# A minibinder against a rosid AMP-binding enzyme domain

The starting design was a helical minibinder of 94 residues, set against an AMP-binding enzyme C-terminal domain-containing protein from rosids. All structures and outcomes here were computed, and none was tested experimentally.

Target: MSSLYHVPPAELEALLLNHPDILDAAVIPFPDKEAGQCPMAYISRKPESDLSQKQVINFISEQVAPYKKIRKVAFIDSIPKTPSGKILRKDLIKLASSKL

Starting design: PPPDDDDIAAAMRIMKRAQRLPEEDLLRGFSPEQLEALREFLRSVRPRFAAAGLDLSGARDPGRPENLLAAMVYLRENFRAFFAAALDLIRARQ

Predicted complex (target, then binder):
């Protein structure tokens, strides 16, 4: 396996879930020209919330070391999961790569 | 075996959603697979959670099916302590 730097998604997901306006969150690796990969978050938020991408990024940046900061946020109605509730990260990675 | 990050995160998601459910929907509001995963998680972390002040003894052994509802009600009432303990578990594995 390569020595690529990996940010474990579970810590970032747990911190995001602590936000009162976030119903669910998934963190995936996202391509970054300078770092190779950076954390990206998909967020399901309360229907009436005006939570912005910038607010999500700032919320995490106050709680983690700089290399763990989330660089990209997308909002989604429902995060895809298995019947046991495990996140289908490959589906989210594919979705993120197709947004161009 | 001790829980991995995915086990911990799944339990946190169940309890996050449980905050929005009435008590009568707690068991039927989740799939059988989710409830089984939660039972196994709570069984595995019970001693560590007790050491952190999150006493599941009122729910008895949460690994037993008849005790799961009581454990979920207790954890929902103590959500902030549960969340802190679960986050500590994730960070300890780093």
């Amino acid at each position: 396996m390569s020595s690529l730097y990996h940010v474990p998604p579970a810590e970032l997901e747990a911190l995001l879930l602590n936000h009162p306006d976030i119903l669910d969150a998934a963190v995936i690796p996202f391509p970054d020209k300078e770092a190779g990969q950076c954390p990206m978050a998909y967020i399901s938020r309360k229907p009436e919330s005006d939570l912005s991408q910038k607010q999500v990024i700032n919320f995490i940046s106050e709680q983690v070391a700089p290399y763990k900061k989330i660089r990209k946020v997308a909002f989604i109605d429902s995060i895809p999961k298995t019947p046991s509730g495990k996140i289908l990260r490959k589906d989210l990675i594919k979705l993120a790569s197709s947004k161009l | 075996p001790p829980p991995d990050d995915d086990d911990i995160a799944a339990a946190m998601r169940i309890m996050k959603r449980a905050q929005r459910l009435p008590e009568e929907d707690l068991l039927r509001g989740f799939s059988p697979e989710q409830l089984e995963a939660l039972r196994e998680f709570l069984r595995s972390v019970r001693p560590r959670f007790a050491a952190a002040g999150l006493d599941l003894s009122g729910a008895r052994d949460p690994g037993r099916p008849e005790n799961l509802l009581a454990a979920m009600v207790y954890l929902r009432e103590n959500f902030r302590a549960f969340f802190a303990a679960a986050l500590d578990l994730i960070r300890a594995r780093q």

The binder's helices 1 and 5 met the target helix around Ala10 to Leu17. Helix 1 also formed salt bridges with target Glu13, Asp24, Lys86 and Arg89, while helix 3 touched the target loop at Pro83 and Ser84.

Each candidate was built from and compared with the incumbent, the best design so far. All changes were in the binder.

## Isoleucine 90 to threonine

Ile90, in helix 5, rested against target Ala10 and Glu11. The candidate ranked worse. Thr90 made no lasting target contact, and several helix 1 contacts shifted. Threonine is smaller and more polar, and probably covered this patch poorly.

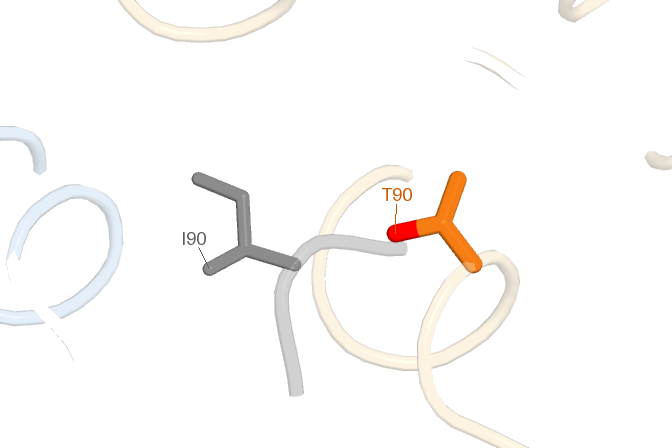
Isoleucine 90 (gray, old binder overlaid on the new pose) to threonine (orange), with no target residue, blue elsewhere, near enough to draw. Here and below, any dashes link polar atoms that lie close in one sampled model; the text counts only contacts that most of the models share.

## Glutamine 34 to leucine

Gln34, in helix 3, lay against target Ser84. Leucine outperformed it in silico and was carried forward. Leu34 kept that contact, although binder Ser31 lost its hydrogen bond to target Pro83's backbone. A nonpolar side chain may have been easier to bury here than an amide.

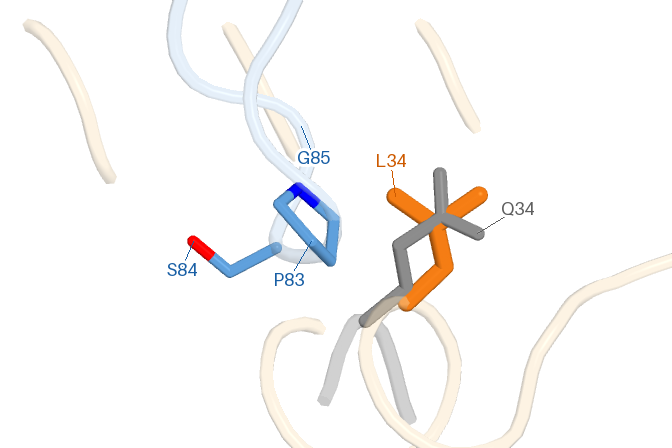
Glutamine 34 to leucine, beside target Pro83, Ser84 and Gly85.

## Aspartate 6 to glutamate, alanine 9 to serine

In helix 1, Asp6 touched target Lys86 and formed a salt bridge with Arg89, while Ala9 grazed target Glu13. The changes were predicted to be tolerated, without displacing the incumbent. Both new residues repeated the old contacts, as might be expected when one stayed acidic and the other small.

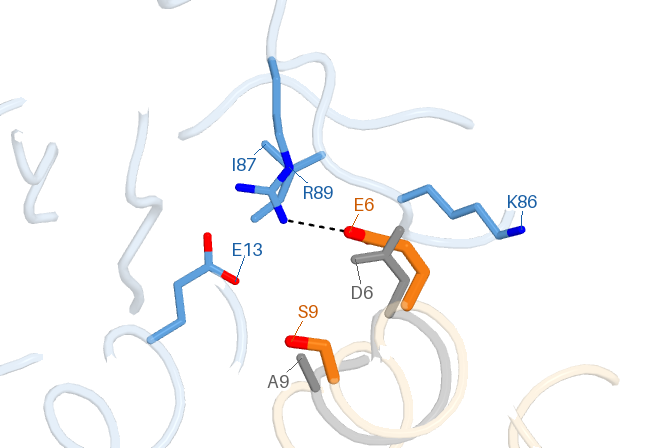
Aspartate 6 to glutamate and alanine 9 to serine, near target Glu13, Lys86 and Arg89.

## Lysine 16 to arginine, leucine 34 to asparagine

Lys16, in helix 1, lay along target Leu17 and hydrogen-bonded to the backbone of Leu17, His19 and Ile22. Leu34 touched target Ser84. This candidate underperformed in silico. Arg16 traded Leu17 for Pro20, and Asn34 hydrogen-bonded to Ser84's backbone. Either loss of nonpolar contact could have been responsible.

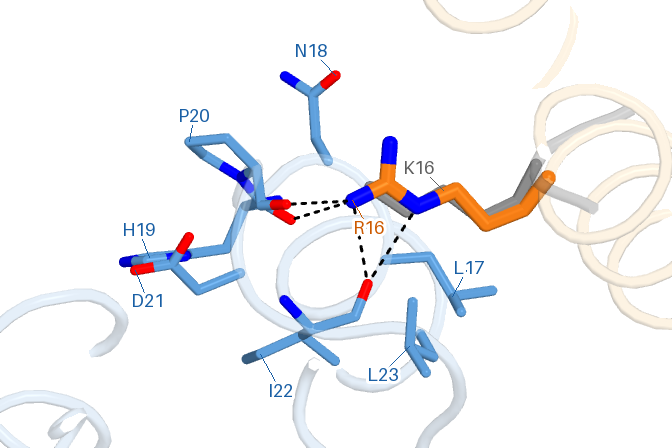
Lysine 16 to arginine, by target Leu17, His19, Pro20 and Ile22.

## Methionine 12 to arginine, leucine 34 to glutamine

Met12, in helix 1, covered target Ala14, and Leu34 met target Ser84. The pair ranked far worse. Arg12 still touched Ala14 and added a hydrogen bond to its backbone, while Gln34 only skimmed the loop. A charge on a nonpolar patch may have been costly, though its effect was not isolated.

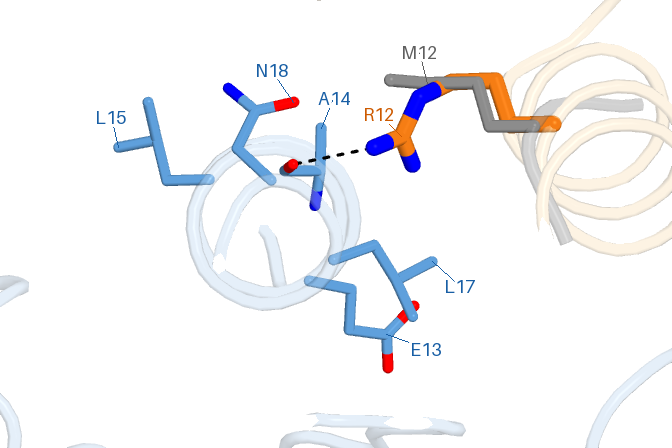
Methionine 12 to arginine, near target Ala14, Leu17 and Asn18.

## Glutamate 33 to proline, isoleucine 90 to leucine

Glu33, in helix 3, touched target Pro83, and Ile90 spanned target Ala10 and Glu11. Together the changes were predicted to be damaging. Pro33 stayed on Pro83, but Leu90 reached only Ala10. Leucine's different branching may have fitted less well, or proline may have strained its helix.

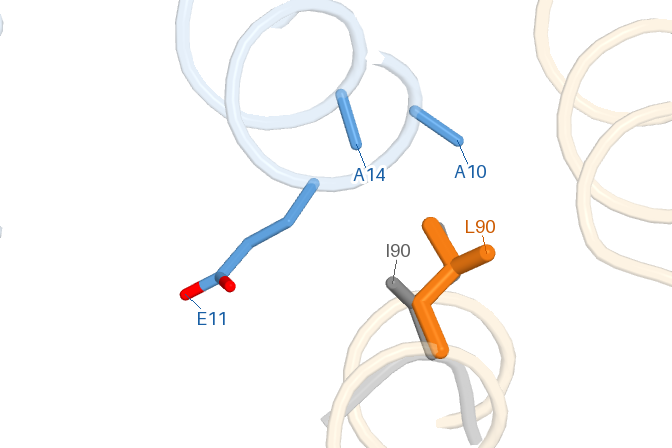
Isoleucine 90 to leucine, facing target Ala10, Glu11 and Ala14.

## Alanine 9 to leucine, glycine 58 to proline

Ala9 had only slight contact with target Glu13, and Gly58 sat in a loop off the interface. The candidate ranked better and became the incumbent. Leu9 reached target Ala10, Glu13 and Ala14, plausibly filling a gap between the helices. Pro58 made no steady target contact but may have stiffened its loop, so the credit could not be assigned.

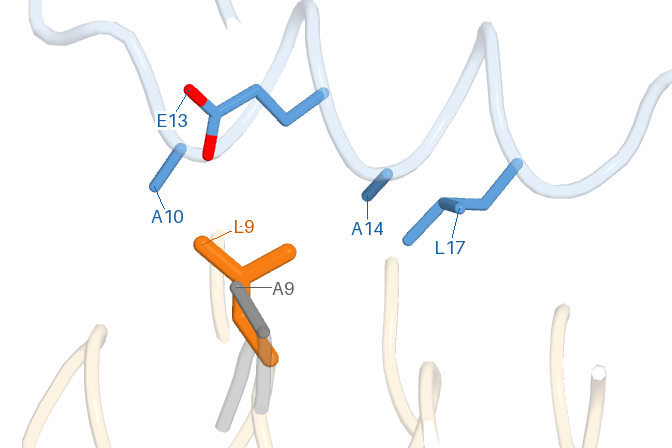
Alanine 9 to leucine, against target Ala10, Glu13 and Ala14.

## Arginine 13 to alanine, leucine 69 to histidine

Arg13, in helix 1, formed salt bridges with target Glu13 and Asp24, touched Leu17 and hydrogen-bonded to Ala25's backbone. Leu69, in helix 4, lay off the interface. The changes were predicted to be advantageous, and both were kept.

Ala13 hardly reached the target and His69 stayed clear of it, but binder Ala10 now met target Gly85, and binder Ala37 met target Ser84. Removing a bulky residue may have let the binder settle against that loop, although His69 could also have contributed. Salt bridges do not always repay the cost of stripping water from their charges.

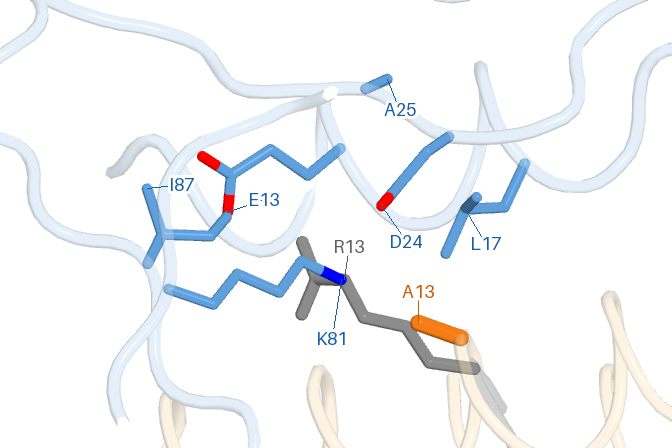
Arginine 13 to alanine, near target Glu13, Leu17, Asp24 and Lys81.

## Arginine 20 to methionine, glutamate 33 to valine

Arg20, in helix 1, leaned on target Leu23, and Glu33 on target Pro83. The ranking was essentially unchanged, so the incumbent stayed. Both contacts survived, with Met20 also reaching target Lys46 and Val33 reaching Ser84. Neither position seemed to depend on its charge.

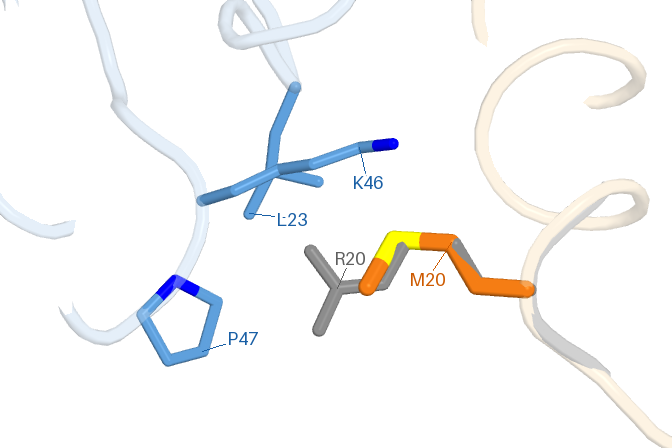
Arginine 20 to methionine, beside target Leu23, Lys46 and Pro47.

## Leucine 9 to valine, leucine 34 to glutamine

Leu9 touched target Ala10 and Glu13, and Leu34 touched target Ser84. This candidate drew level with the incumbent and was not adopted. Val9 and Gln34 kept those contacts, and binder Ser31 regained its hydrogen bond to target Pro83. Valine apparently sufficed, and leucine's earlier advantage at 34 may have depended on its surroundings.

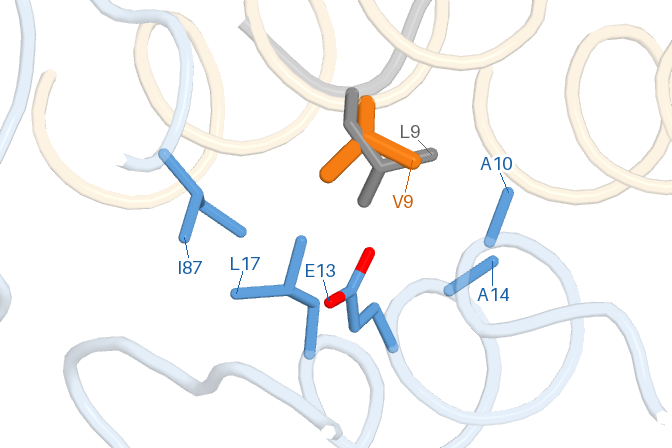
Leucine 9 to valine, facing target Ala10, Glu13 and Ala14.

## Alanine 37 to valine

Ala37, in helix 3, sat against target Ser84. Valine was predicted to be tolerated but brought no gain. It kept the contact, suggesting room for a little more bulk, while binder Asp6 lost its salt bridge to target Arg89.

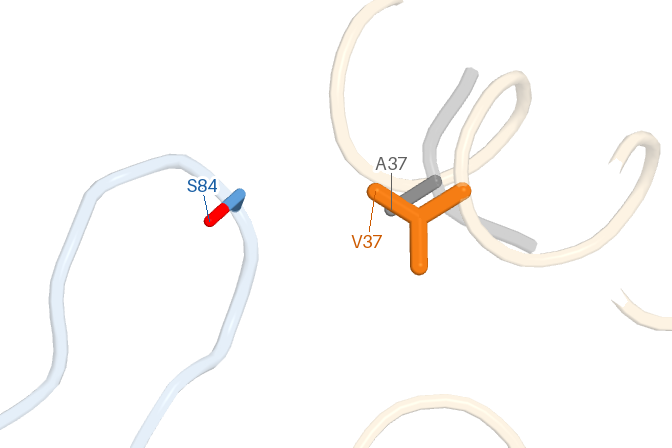
Alanine 37 to valine, next to target Ser84.

## Arginine 20 to lysine

Arg20 lay across target Leu23. With lysine, the design ranked about the same, and the incumbent stood. Lys20 still touched Leu23, despite sitting near the like charge of target Lys46. The long hydrocarbon stretch shared by arginine, lysine and methionine probably supplied this contact.

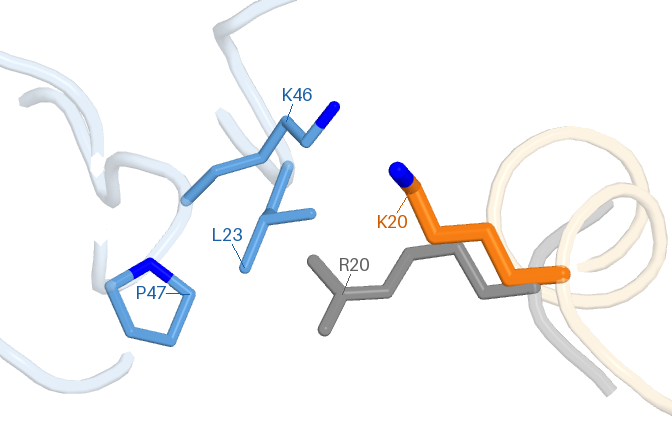
Arginine 20 to lysine, near target Leu23 and Lys46.

## Leucine 34 to glycine, isoleucine 90 to valine

Leu34 met target Ser84, and Ile90 met target Ala10 and Glu11. The candidate underperformed by a wide margin in silico. Val90 retained both partners, but Gly34 lost Ser84 and only brushed Pro83. Glycine offers no side chain and tends to destabilize helices, making it the likelier cause, though the smaller valine could have contributed.

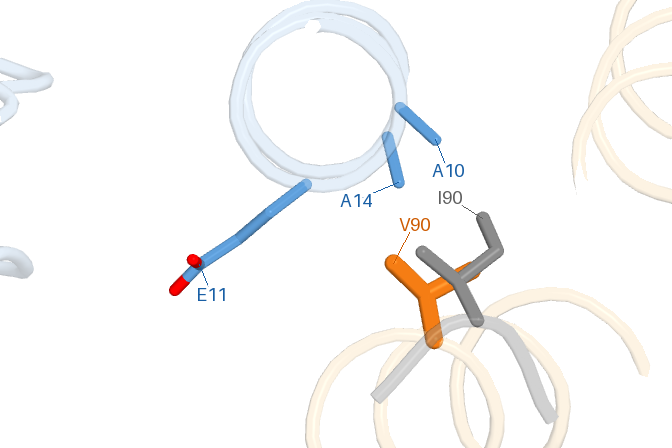
Isoleucine 90 to valine, against target Ala10, Glu11 and Ala14.

## Aspartate 6 to glutamine, leucine 9 to tryptophan

Asp6 touched target Lys86 and paired with Arg89, while Leu9 lay on target Ala10 and Glu13. These changes were predicted to be severely damaging. Gln6 lost the salt bridge but hydrogen-bonded to target Ile87's backbone. Trp9 left Ala10 and spread across target Glu13, Leu17, Lys81 and Ile87. The lost charge, the large ring or both may have outweighed the added contacts.

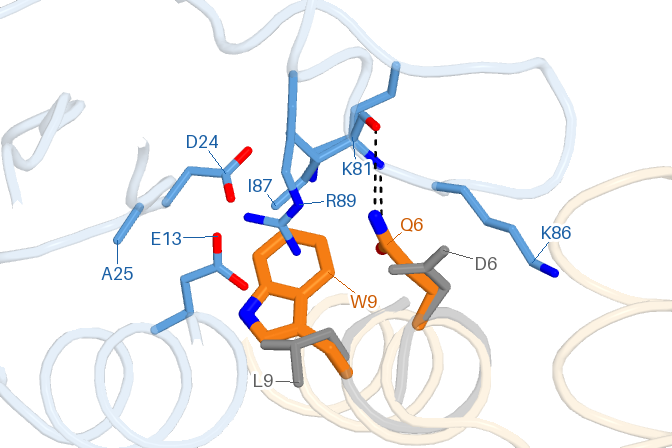
Leucine 9 to tryptophan and aspartate 6 to glutamine, near target Glu13, Lys81, Lys86, Ile87 and Arg89.

## Lysine 16 to tyrosine

Lys16 touched target Leu17 and bonded to the backbone of Leu17, His19 and Ile22. Tyrosine ranked worse. It kept those hydrogen bonds and also touched target Leu23, but binder Phe83 slid from target Leu17 to Ala14. Lysine's compact, charged tip probably suited the clustered backbone oxygens better than a neutral hydroxyl on a rigid ring.

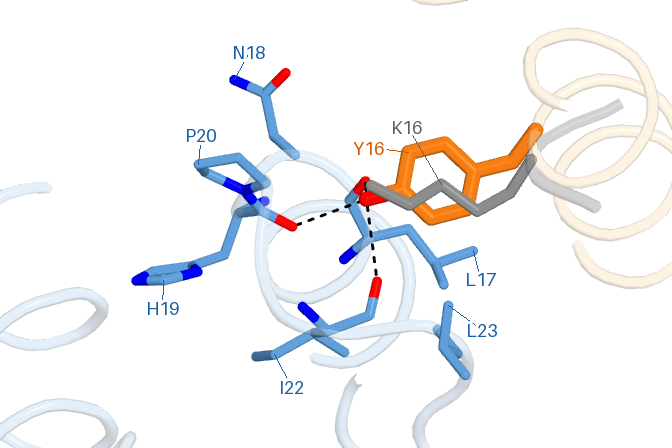
Lysine 16 to tyrosine, by target Leu17, His19, Ile22 and Leu23.

## Leucine 34 to glutamine, arginine 93 to asparagine

Leu34 rested on target Ser84, while Arg93, in helix 5, had no steady target partner. The result was a near tie, and the incumbent remained. Asn93 also stayed off the target. Gln34 held Ser84, and binder Ser31 again bonded to target Pro83, perhaps offsetting the loss of leucine.

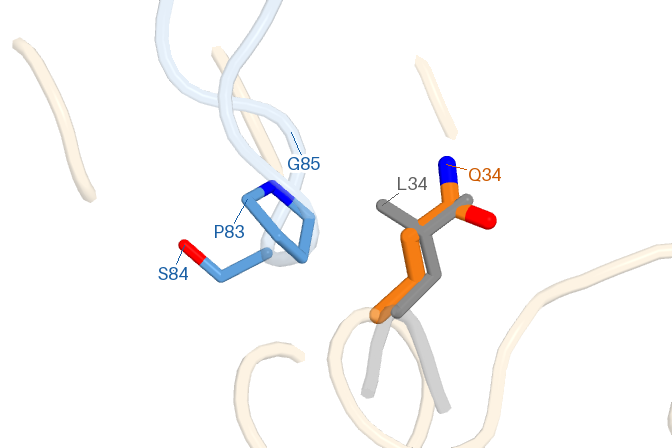
Leucine 34 to glutamine, beside target Pro83, Ser84 and Gly85.

## Lysine 16 to arginine, alanine 37 to arginine

Lys16 engaged target Leu17, His19 and Ile22, and Ala37 touched target Ser84. The candidate ranked far worse. Arg16 again left Leu17 for Pro20, and Arg37 hydrogen-bonded to Ser84's backbone. Binder Asp6 and Asp7 lost their salt bridges to the target, suggesting that one or both arginines had disturbed the fit.

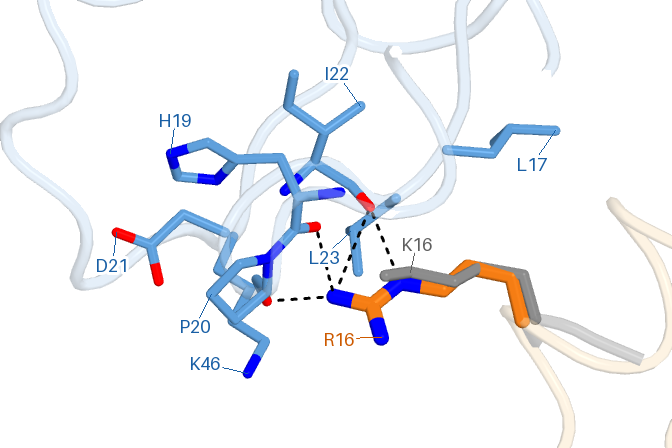
Lysine 16 to arginine, near target Leu17, His19, Pro20, Ile22 and Leu23.

## The final design and what the target favors

The best design carried alanine 9 to leucine, arginine 13 to alanine, glutamine 34 to leucine, glycine 58 to proline and leucine 69 to histidine. It ranked far better than the start, with a confidently predicted interface.

Final design: PPPDDDDILAAMAIMKRAQRLPEEDLLRGFSPELLEALREFLRSVRPRFAAAGLDLSPARDPGRPENLHAAMVYLRENFRAFFAAALDLIRARQ

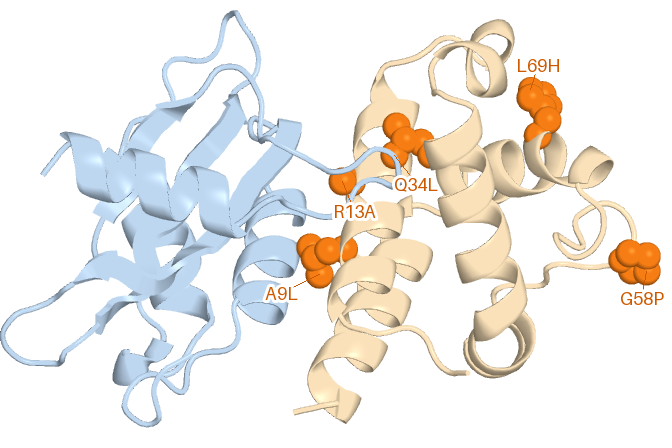
The final complex, with the target pale blue, the binder pale orange and changed side chains as orange spheres.

The predictions favored nonpolar cover for the target helix around Ala10 and Ala14: leucine or valine at binder position 9, methionine at 12 and isoleucine at 90. They favored lysine at 16, facing the backbone of target Leu17, His19 and Ile22, and acidic residues at 6 and 7, facing target Lys86 and Arg89. Binder Phe83 on target Leu17 and binder Arg91 on target Glu11 also held the final interface, but were never varied.

Against target Ser84, the predictions favored leucine or glutamine at binder position 34 and a small residue at 37. Alanine at 13 belonged to a favored pair, while positions 20 and 33 accepted charged or nonpolar side chains.

The clearest changes to avoid were threonine at 90 and tyrosine at 16, each predicted to be damaging alone. Arginine at 12, 16 or 37, tryptophan at 9, glutamine at 6, proline at 33, glycine or asparagine at 34, and leucine or valine at 90 appeared only in disfavored pairs, so their individual effects remained uncertain.